A glutamate on one of the target's helices sat against the backbone of a nanobody loop, near the middle of the site explored here. The target was a DNA-binding protein from Thermotogae. All structures and effects on binding were computed, not measured, and may be mistaken.

Target sequence: MIYRETDDILFVRLDNHEDFYESLQKVLVDTGTKSGIVINGIGMLRDFELGWFNIQCTRYEKKRYSMPHELLSLQGNIALKNGEIFIHLHASLAGPSNEAFGGHLFGGAVCNTAEIFILKTPGLSLKRGEGELFNPLI

Starting nanobody: QVQLVESGGGLVQAGGSLRLSCVVSGSISRSYRVGWYRQAPGKQRELVAAIGGGGTTEYVDSVKGRFTISKDNAKKTVYLQMNSLKPEDTADYFCNLFSWTSDEDDVWGQGTQVTVSS

Predicted complex (target, then binder):
């Protein structure tokens, strides 16, 4: 991976075979980024997991995808949960048919590249609060 | 439901070794971190070592070179090998599952006691 930053913007490039969240989390720790907005991300993922929160069951339904897919969009936020960096991201992806689908991104491996831009928001000091079904952003 | 069960604690003389095990049962997310924490009487719980699903490790300075965290994915088990034990390592040891991105996986084990005698 590489990263570069200004006062406000963090650019991250993750490289082929890197674990998406472990590599991204390392960059956030290295740069002291505890609060932010993931503006966008594009590239490819393989061996990734997407989820949909089933309201009836009050849990995520998760599905694994082994084959490489285009990462069409990536958005979300970075906050502290119990003093640890928490990365809440939704993604849209497409396979060979170019049909898009997506959900809560639970992880994956980078295929070829992932190029991610983050707006740092230290003045907001975003945190995850306590909730019944999930820990909301506060 | 994810559950964590620790084992391998006990009484050992200073300079000795123990291996702690944390068995993870249930379905876990693609991205996760398992950490070993310890709490001595009257002290706050502190991180000792952690390992991510991708194999990234982290150690507190006081255990670097003495403790090794590892995992066996087939057995769904995370190990803490503790060598060159000191009386200061005496504590209750807990494993924790944490997800970078999901609230579902913030789970603690019941703990296992480690006592290092002089």
């Amino acid at each position: 991976m590489i990263y570069r930053e200004t006062d406000d913007i963090l650019f991250v490039r993750l490289d082929n075979h890197e674990d998406f969240y472990e590599s991204l989390q390392k960059v956030l720790v290295d740069t002291g980024t505890k609060s932010g907005i993931v503006i966008n991300g594009i590239g490819m993922l393989r061996d990734f997991e997407l989820g949909w929160f089933n309201i009836q069951c009050t849990r995520y339904e998760k599905k694994r995808y082994s084959m490489p897919h285009e990462l069409l969009s990536l958005q979300g936020n970075i906050a502290l949960k119990n003093g640890e960096i928490f990365i809440h991201l939704h993604a849209s992806l497409a396979g060979p048919s170019n049909e898009a689908f997506g959900g809560h991104l639970f992880g994956g491996a980078v295929c070829n590249t992932a190029e991610i831009f983050i707006l740092k928001t230290p003045g907001l000091s975003l945190k995850r609060g306590e909730g019944e079904l999930f820990n909301p952003l506060i | 439901q994810v559950q964590l069960v620790e084992s391998g604690g006990g009484l050992v003389q200073a300079g000795g070794s123990l291996r702690l095990s944390c068995v993870v049962s249930g379905s876990i997310s693609r991205s996760y971190r398992v950490g070993w924490y310890r709490q001595a009487p009257g002290k706050q719980r502190e991180l000792v070592a952690a390992i991510g699903g991708g194999g990234t490790t982290e150690y507190v300075d006081s255990v670097k070179g003495r403790f090794t965290i590892s995992k066996d994915n087939a057995k769904k088990t995370v190990y803490l090998q503790m060598n060159s034990l000191k009386p200061e390592d005496t504590a209750d040891y807990f494993c924790n599952l944490f997800s970078w991105t999901s609230d579902e996986d913030d789970v603690w084990g019941q703990g296992t006691q480690v006592t290092v005698s002089s």

Residues are numbered sequentially along each chain, not by an antibody scheme. That glutamate, the target's E22, held the binder's CDR2 loop. CDR1 reached the target's D19 and E84, while CDR3 lay along the strands carrying I87 and H104.

When W100T was introduced into the binder, the predicted complex was far weaker. The CDR3 tryptophan had rested against the target's Q25, its backbone hydrogen-bonded to that of I87. With threonine, no reliable binding arrangement emerged, suggesting that a small side chain could not replace the broad ring.

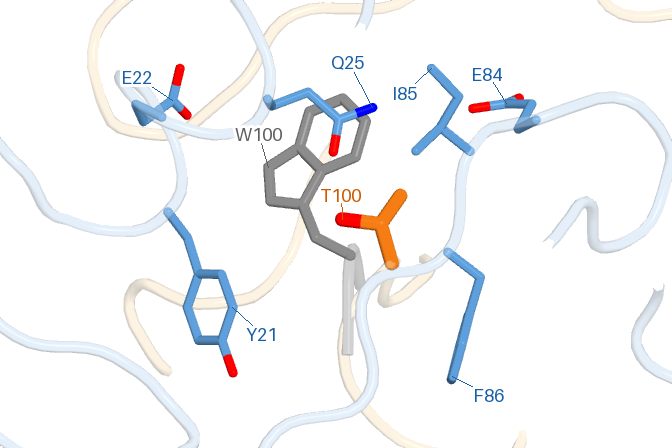
W100T beside the target's Y21, E22 and Q25, with the old side chain gray, the new one orange and target residues blue. Only one of the repeated predictions is pictured each time, with dashes for its possible hydrogen bonds; a bond that most other predictions lack is treated as absent in the text.

Swapping in W100L and D106T gave a far weaker binder in the prediction, again without a dependable position on the target. Leucine kept position 100 hydrophobic but lacked a flat aromatic face. Since D106 had only grazed the target's K81 and N82, the lost ring was the likelier cause, though the changes were not separated.

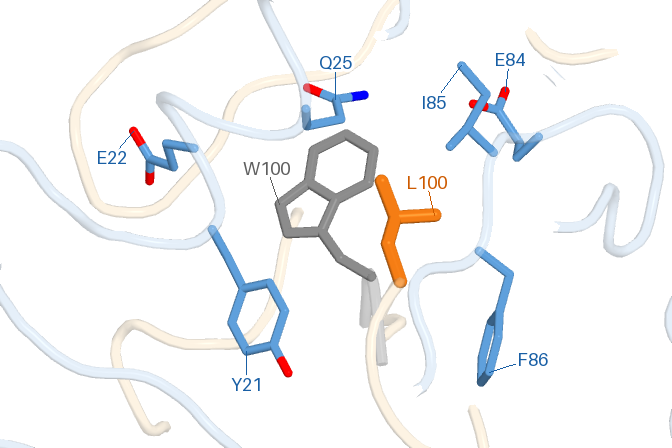
W100L with the target's Y21, E22, Q25 and F86.

Consider R30Q, R33Q and S99M. Relative to the best design so far, still the starting nanobody, predicted affinity fell sharply. In CDR1, R30 had formed a salt bridge with the target's D19, and R33 with E84, while S99 in CDR3 had scarcely met F86. This candidate could not be placed with confidence. Removing positive charge opposite acidic residues may have hurt, but so might the bulkier methionine.

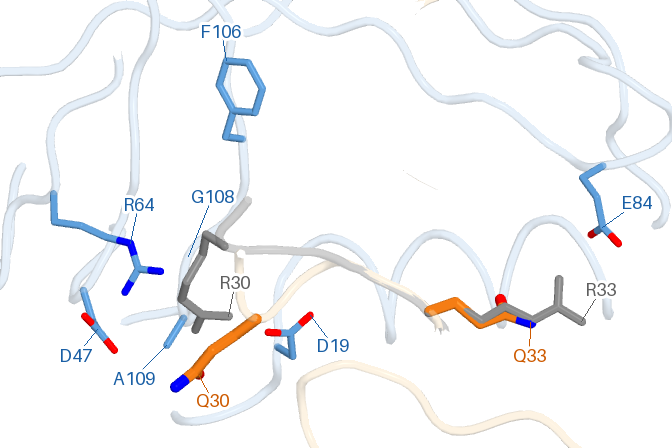
R30Q and R33Q laid onto the earlier design's pose, near the target's D19, R64 and E84.

With G55A and D103E made, binding was expected to be poorer. G55 in CDR2 had only brushed the target's E22, whereas D103 in CDR3 had paired with K81 and hydrogen-bonded to the backbone of N135. The resulting pose was uncertain. Glutamate kept the charge but lengthened the reach, and alanine restricted the backbone, so either could have disturbed the fit.

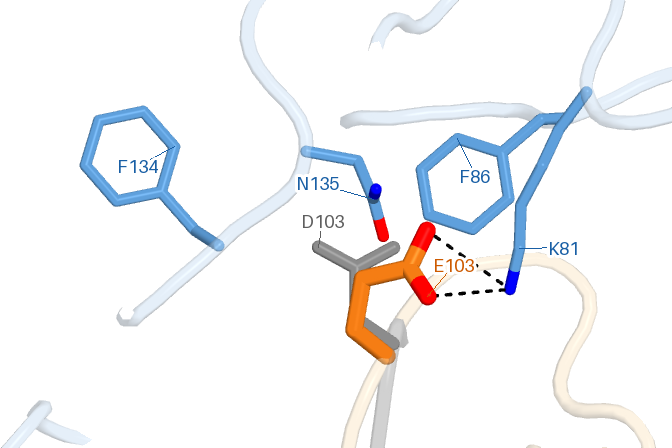
D103E near the target's K81, F134 and N135.

In this model, D103L appeared to leave the binder worse at binding the target. No trustworthy pose was found. Leucine resembles aspartate in shape but can form neither its salt bridge to the target's K81 nor its side-chain hydrogen bonds, which suggested that this spot needed polar chemistry.

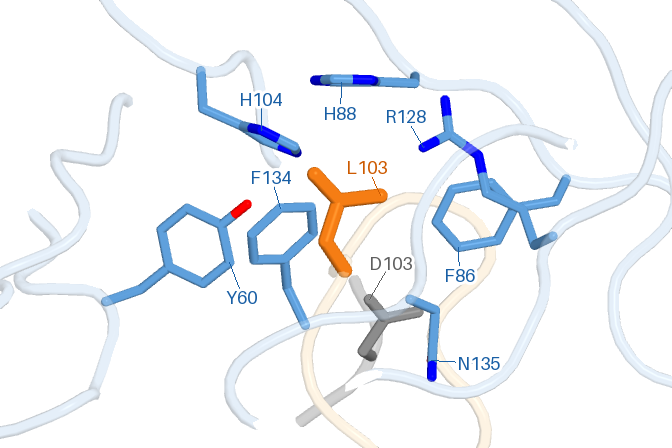
D103L among the target's F86, H88, F134 and N135.

When R33E was introduced, the modelled complex was much weaker, and its arrangement became uncertain. The change replaced the salt-bridge partner of the target's E84 with another acid. Attraction had probably turned into repulsion.

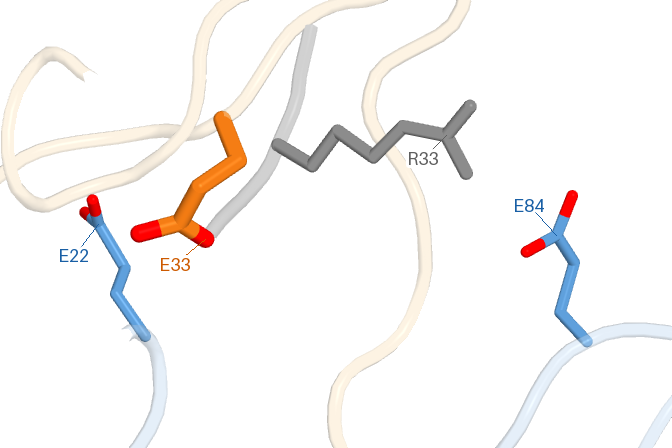
R33E laid onto the earlier design's pose, with the target's E22 and E84.

Swapping in R30S, F98R and W100Y produced a binder predicted to be stronger, and all three were carried forward. S30 gave up the salt bridge to the target's D19 but hydrogen-bonded to E49, and no longer put a positive charge beside R64. In CDR3, F98 had merely leaned on the target's E84, whereas R98 formed a salt bridge with it. Y100 kept the backbone bond to I87 and lay against Y21 and E22 as well as Q25.

Elsewhere, the binder's framework residue Y37 settled against E84 and T56 against E22, while S31 lost a backbone bond to F106. Better charge matching and a well-seated ring were both plausible contributors, but no change could be credited alone.

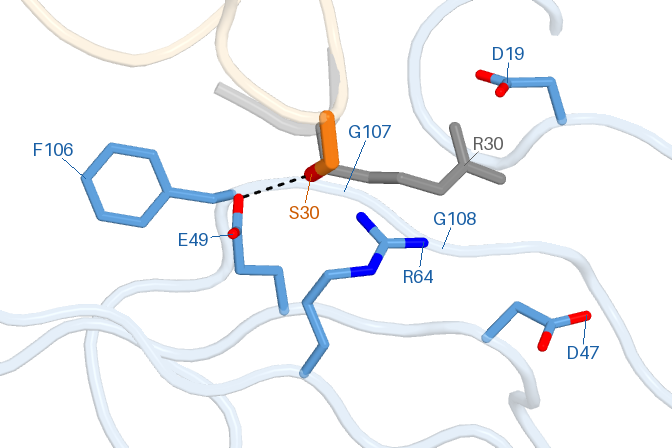
R30S near the target's D19, E49 and R64.

Consider E58D. Compared with the new best design so far, computed affinity was lowered. E58 in CDR2 had rested on the target's V29, and the shorter aspartate made no lasting contact. As the charge was unchanged, lost reach was a possible explanation.

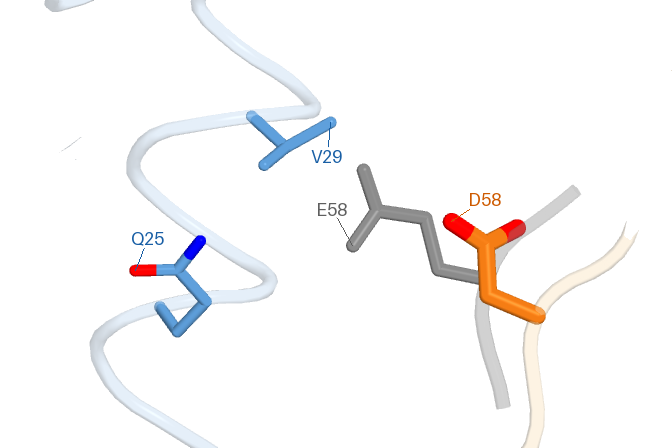
E58D beside the target's Q25 and V29.

With S30D and G54Y made, binding was likely to be poorer, according to the prediction. D30 traded the serine's contacts with the target's E49 for a salt bridge to R64. In CDR2, Y54 kept the backbone bond to E22 and added packing against D19 and E22. These contacts did not explain the decline, although an acid near the target's D19 and E49 may have carried a cost.

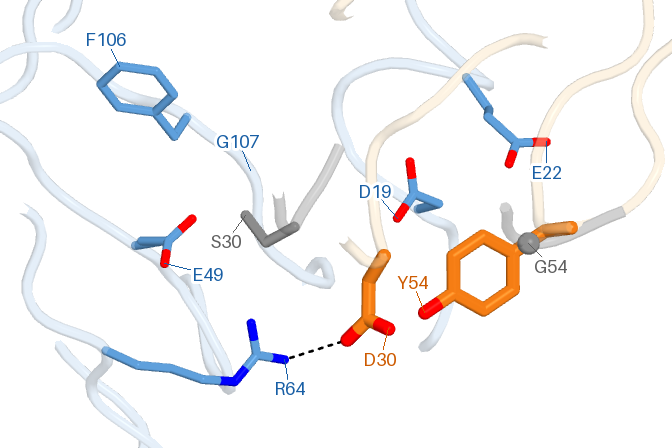
S30D and G54Y with the target's D19, E22, E49 and R64.

In this model, G53A with T56P appeared to leave the binder far worse at binding, with no credible pose. Both CDR2 positions had hydrogen-bonded to the target's E22 through their backbones, and T56 through its hydroxyl too. Proline has no backbone NH to donate and constrains a loop, making it the more likely culprit.

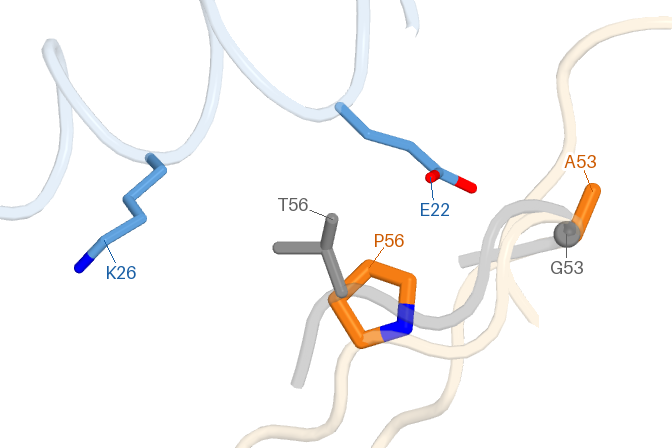
T56P and G53A near the target's E22 and K26.

When T56S, T101H and D106N were introduced, the predicted complex was far weaker and could not be positioned reliably. T101 in CDR3 had been tucked against the target's Y21 and F106, hydrogen-bonding to Y21, H104 and the backbone of I87. Histidine may have been too large there. However, serine also trimmed the side chain lying on E22, and asparagine removed the charge with which D106 had by then paired with K81.

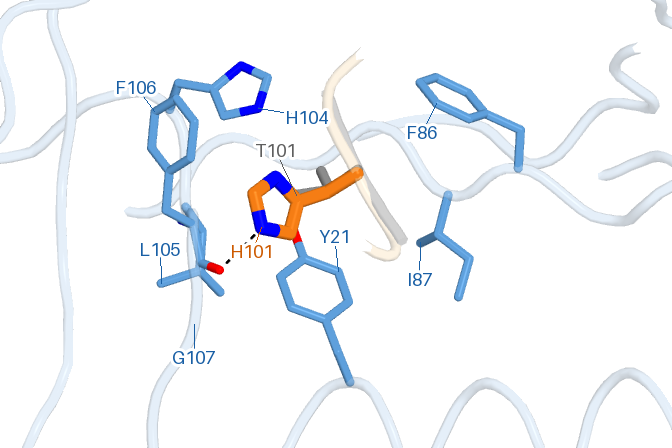
T101H among the target's Y21, I87, H104 and F106.

Swapping in Y100V, T101A and D103E gave a much weaker binder in the calculation, with no convincing pose. The candidate lost the ring on the target's helix, lost the hydroxyl that bonded to its strands, and lengthened the acid facing K81. The result agreed with a need for an aromatic residue at 100, but could not establish it.

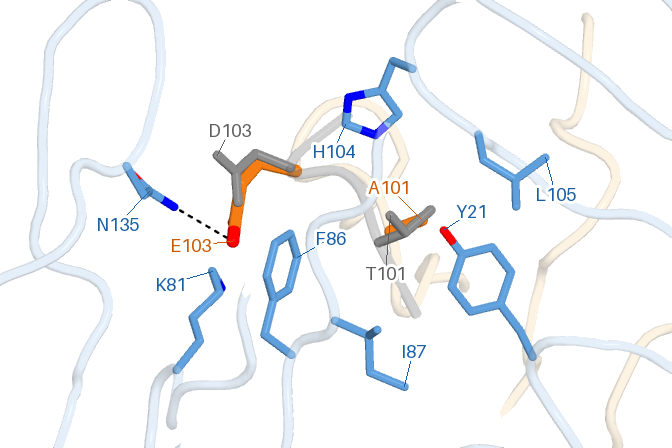
T101A and D103E with the target's Y21, K81, H104 and N135.

Consider T56I and E58Q. Relative to the best design so far, predicted affinity was raised, and both were kept. I56 gave up the hydroxyl bond to the target's E22 but retained the backbone bond, and packed against K26 as well as E22. Its hydrocarbon plausibly suited the nonpolar stems of those long side chains. Q58 kept glutamate's length without its charge, yet only skimmed V29, and G53 lost its bond to E22. The added packing may have outweighed these losses, though neither change was tried alone.

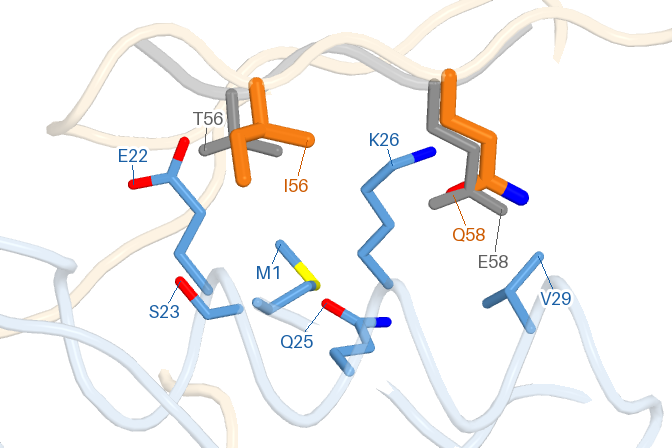
T56I and E58Q along the target's E22, Q25, K26 and V29.

With S31G and G53L made, binding was expected to be better, and this candidate became the best design so far. S31 in CDR1 had rested on the target's Y21, whereas glycine made only glancing contacts. L53, like the glycine before it, hardly met E22. The clearer difference was next door, where the binder's S30 loosened its hold on E49, hydrogen-bonded to D19 and the backbone of G108, and lay against G107. A more flexible CDR1 may have allowed this shift, but a role for leucine could not be excluded.

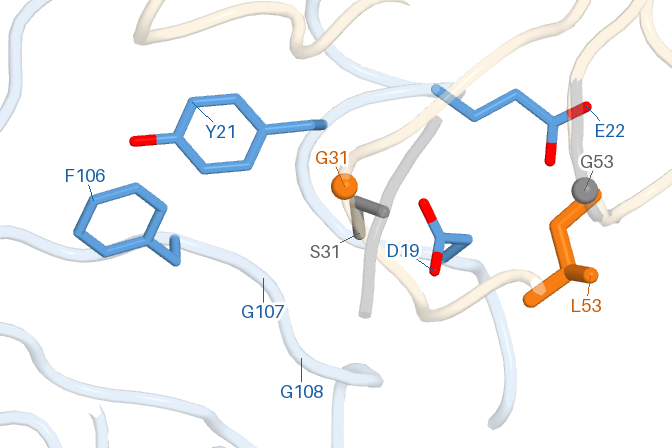
S31G and G53L near the target's D19, Y21, E22 and G107.

In this model, E104Q appeared to leave the binder about as good at binding as before, and it was not kept. E104 in CDR3 had formed a salt bridge with the target's R59. Glutamine lost that pairing but stayed against R59, kept the hydrogen bond to the backbone of Y60 and added one to that of T58. The neighbouring D103 lost a bond to N135. Gains and losses seemed to balance, suggesting that charge at 104 was dispensable.

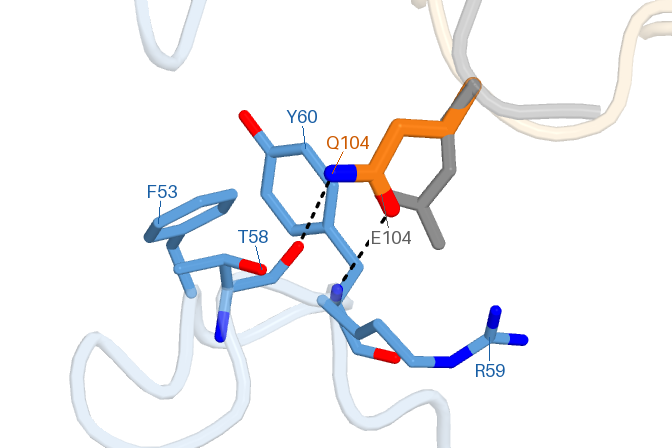
E104Q beside the target's T58, R59 and Y60.

When G54K was introduced, the predicted complex was tighter, and the change was kept. K54 preserved the backbone bond to the target's E22 and laid its side chain against that residue, while L53 gained a backbone bond to it. Meanwhile, T101 lost its hydrogen bond to Y21, and D103 one to N135. Tyrosine at 54 had also added packing, in a candidate that fared worse, so lysine's positive charge near an acidic patch may have mattered, although no salt bridge appeared.

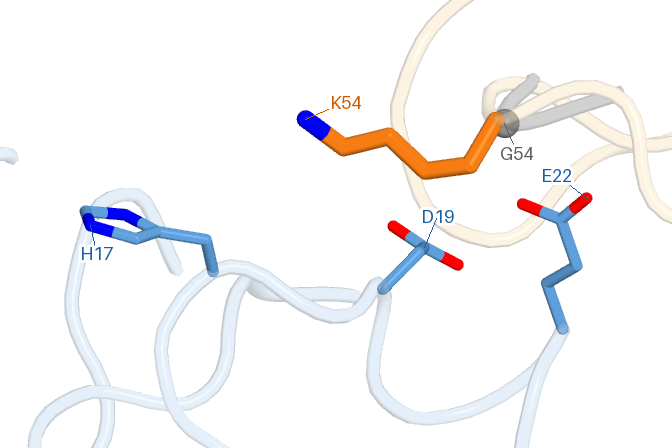
G54K near the target's H17, D19 and E22.

That candidate was the best overall, with a confidently modelled interface and far better predicted binding than the starting nanobody. It carried R30S, S31G, G53L, G54K, T56I, E58Q, F98R and W100Y.

Final nanobody: QVQLVESGGGLVQAGGSLRLSCVVSGSISSGYRVGWYRQAPGKQRELVAAIGLKGITQYVDSVKGRFTISKDNAKKTVYLQMNSLKPEDTADYFCNLRSYTSDEDDVWGQGTQVTVSS

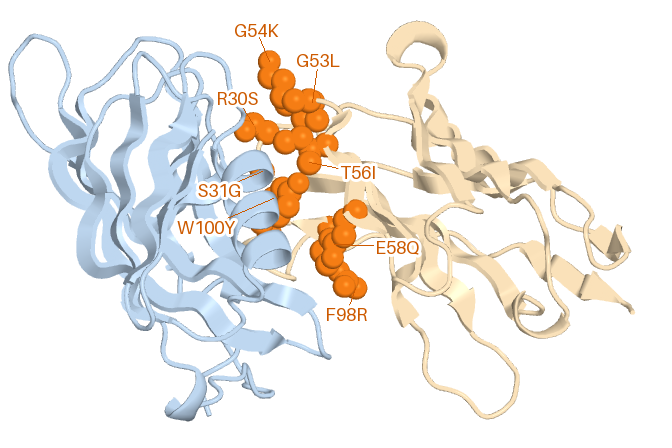
The whole final complex, with the target pale blue, the binder pale orange and the side chains that differ from the start as orange spheres.

For this target, the predictions favored a CDR2 whose backbone at 53 to 56 cupped the target's E22, with lysine at 54, a hydrophobic side chain at 56 reaching K26, and a residue longer than aspartate at 58. They favored arginines at the binder's 33 and 98 opposite E84, and serine at 30 beside a flexible glycine. In CDR3, they favored an aromatic ring at 100 against the target's helix, threonine at 101 bonded to its strands, and aspartate at 103 facing K81, while 104 accepted either acid or amide.

They argued against an acid at 33, a small side chain at 100 and leucine at 103. More tentatively, since these came only in combination, they disfavored larger nonaromatic residues at 100, replacing T101, an acid at 30 and proline in the loop that held E22.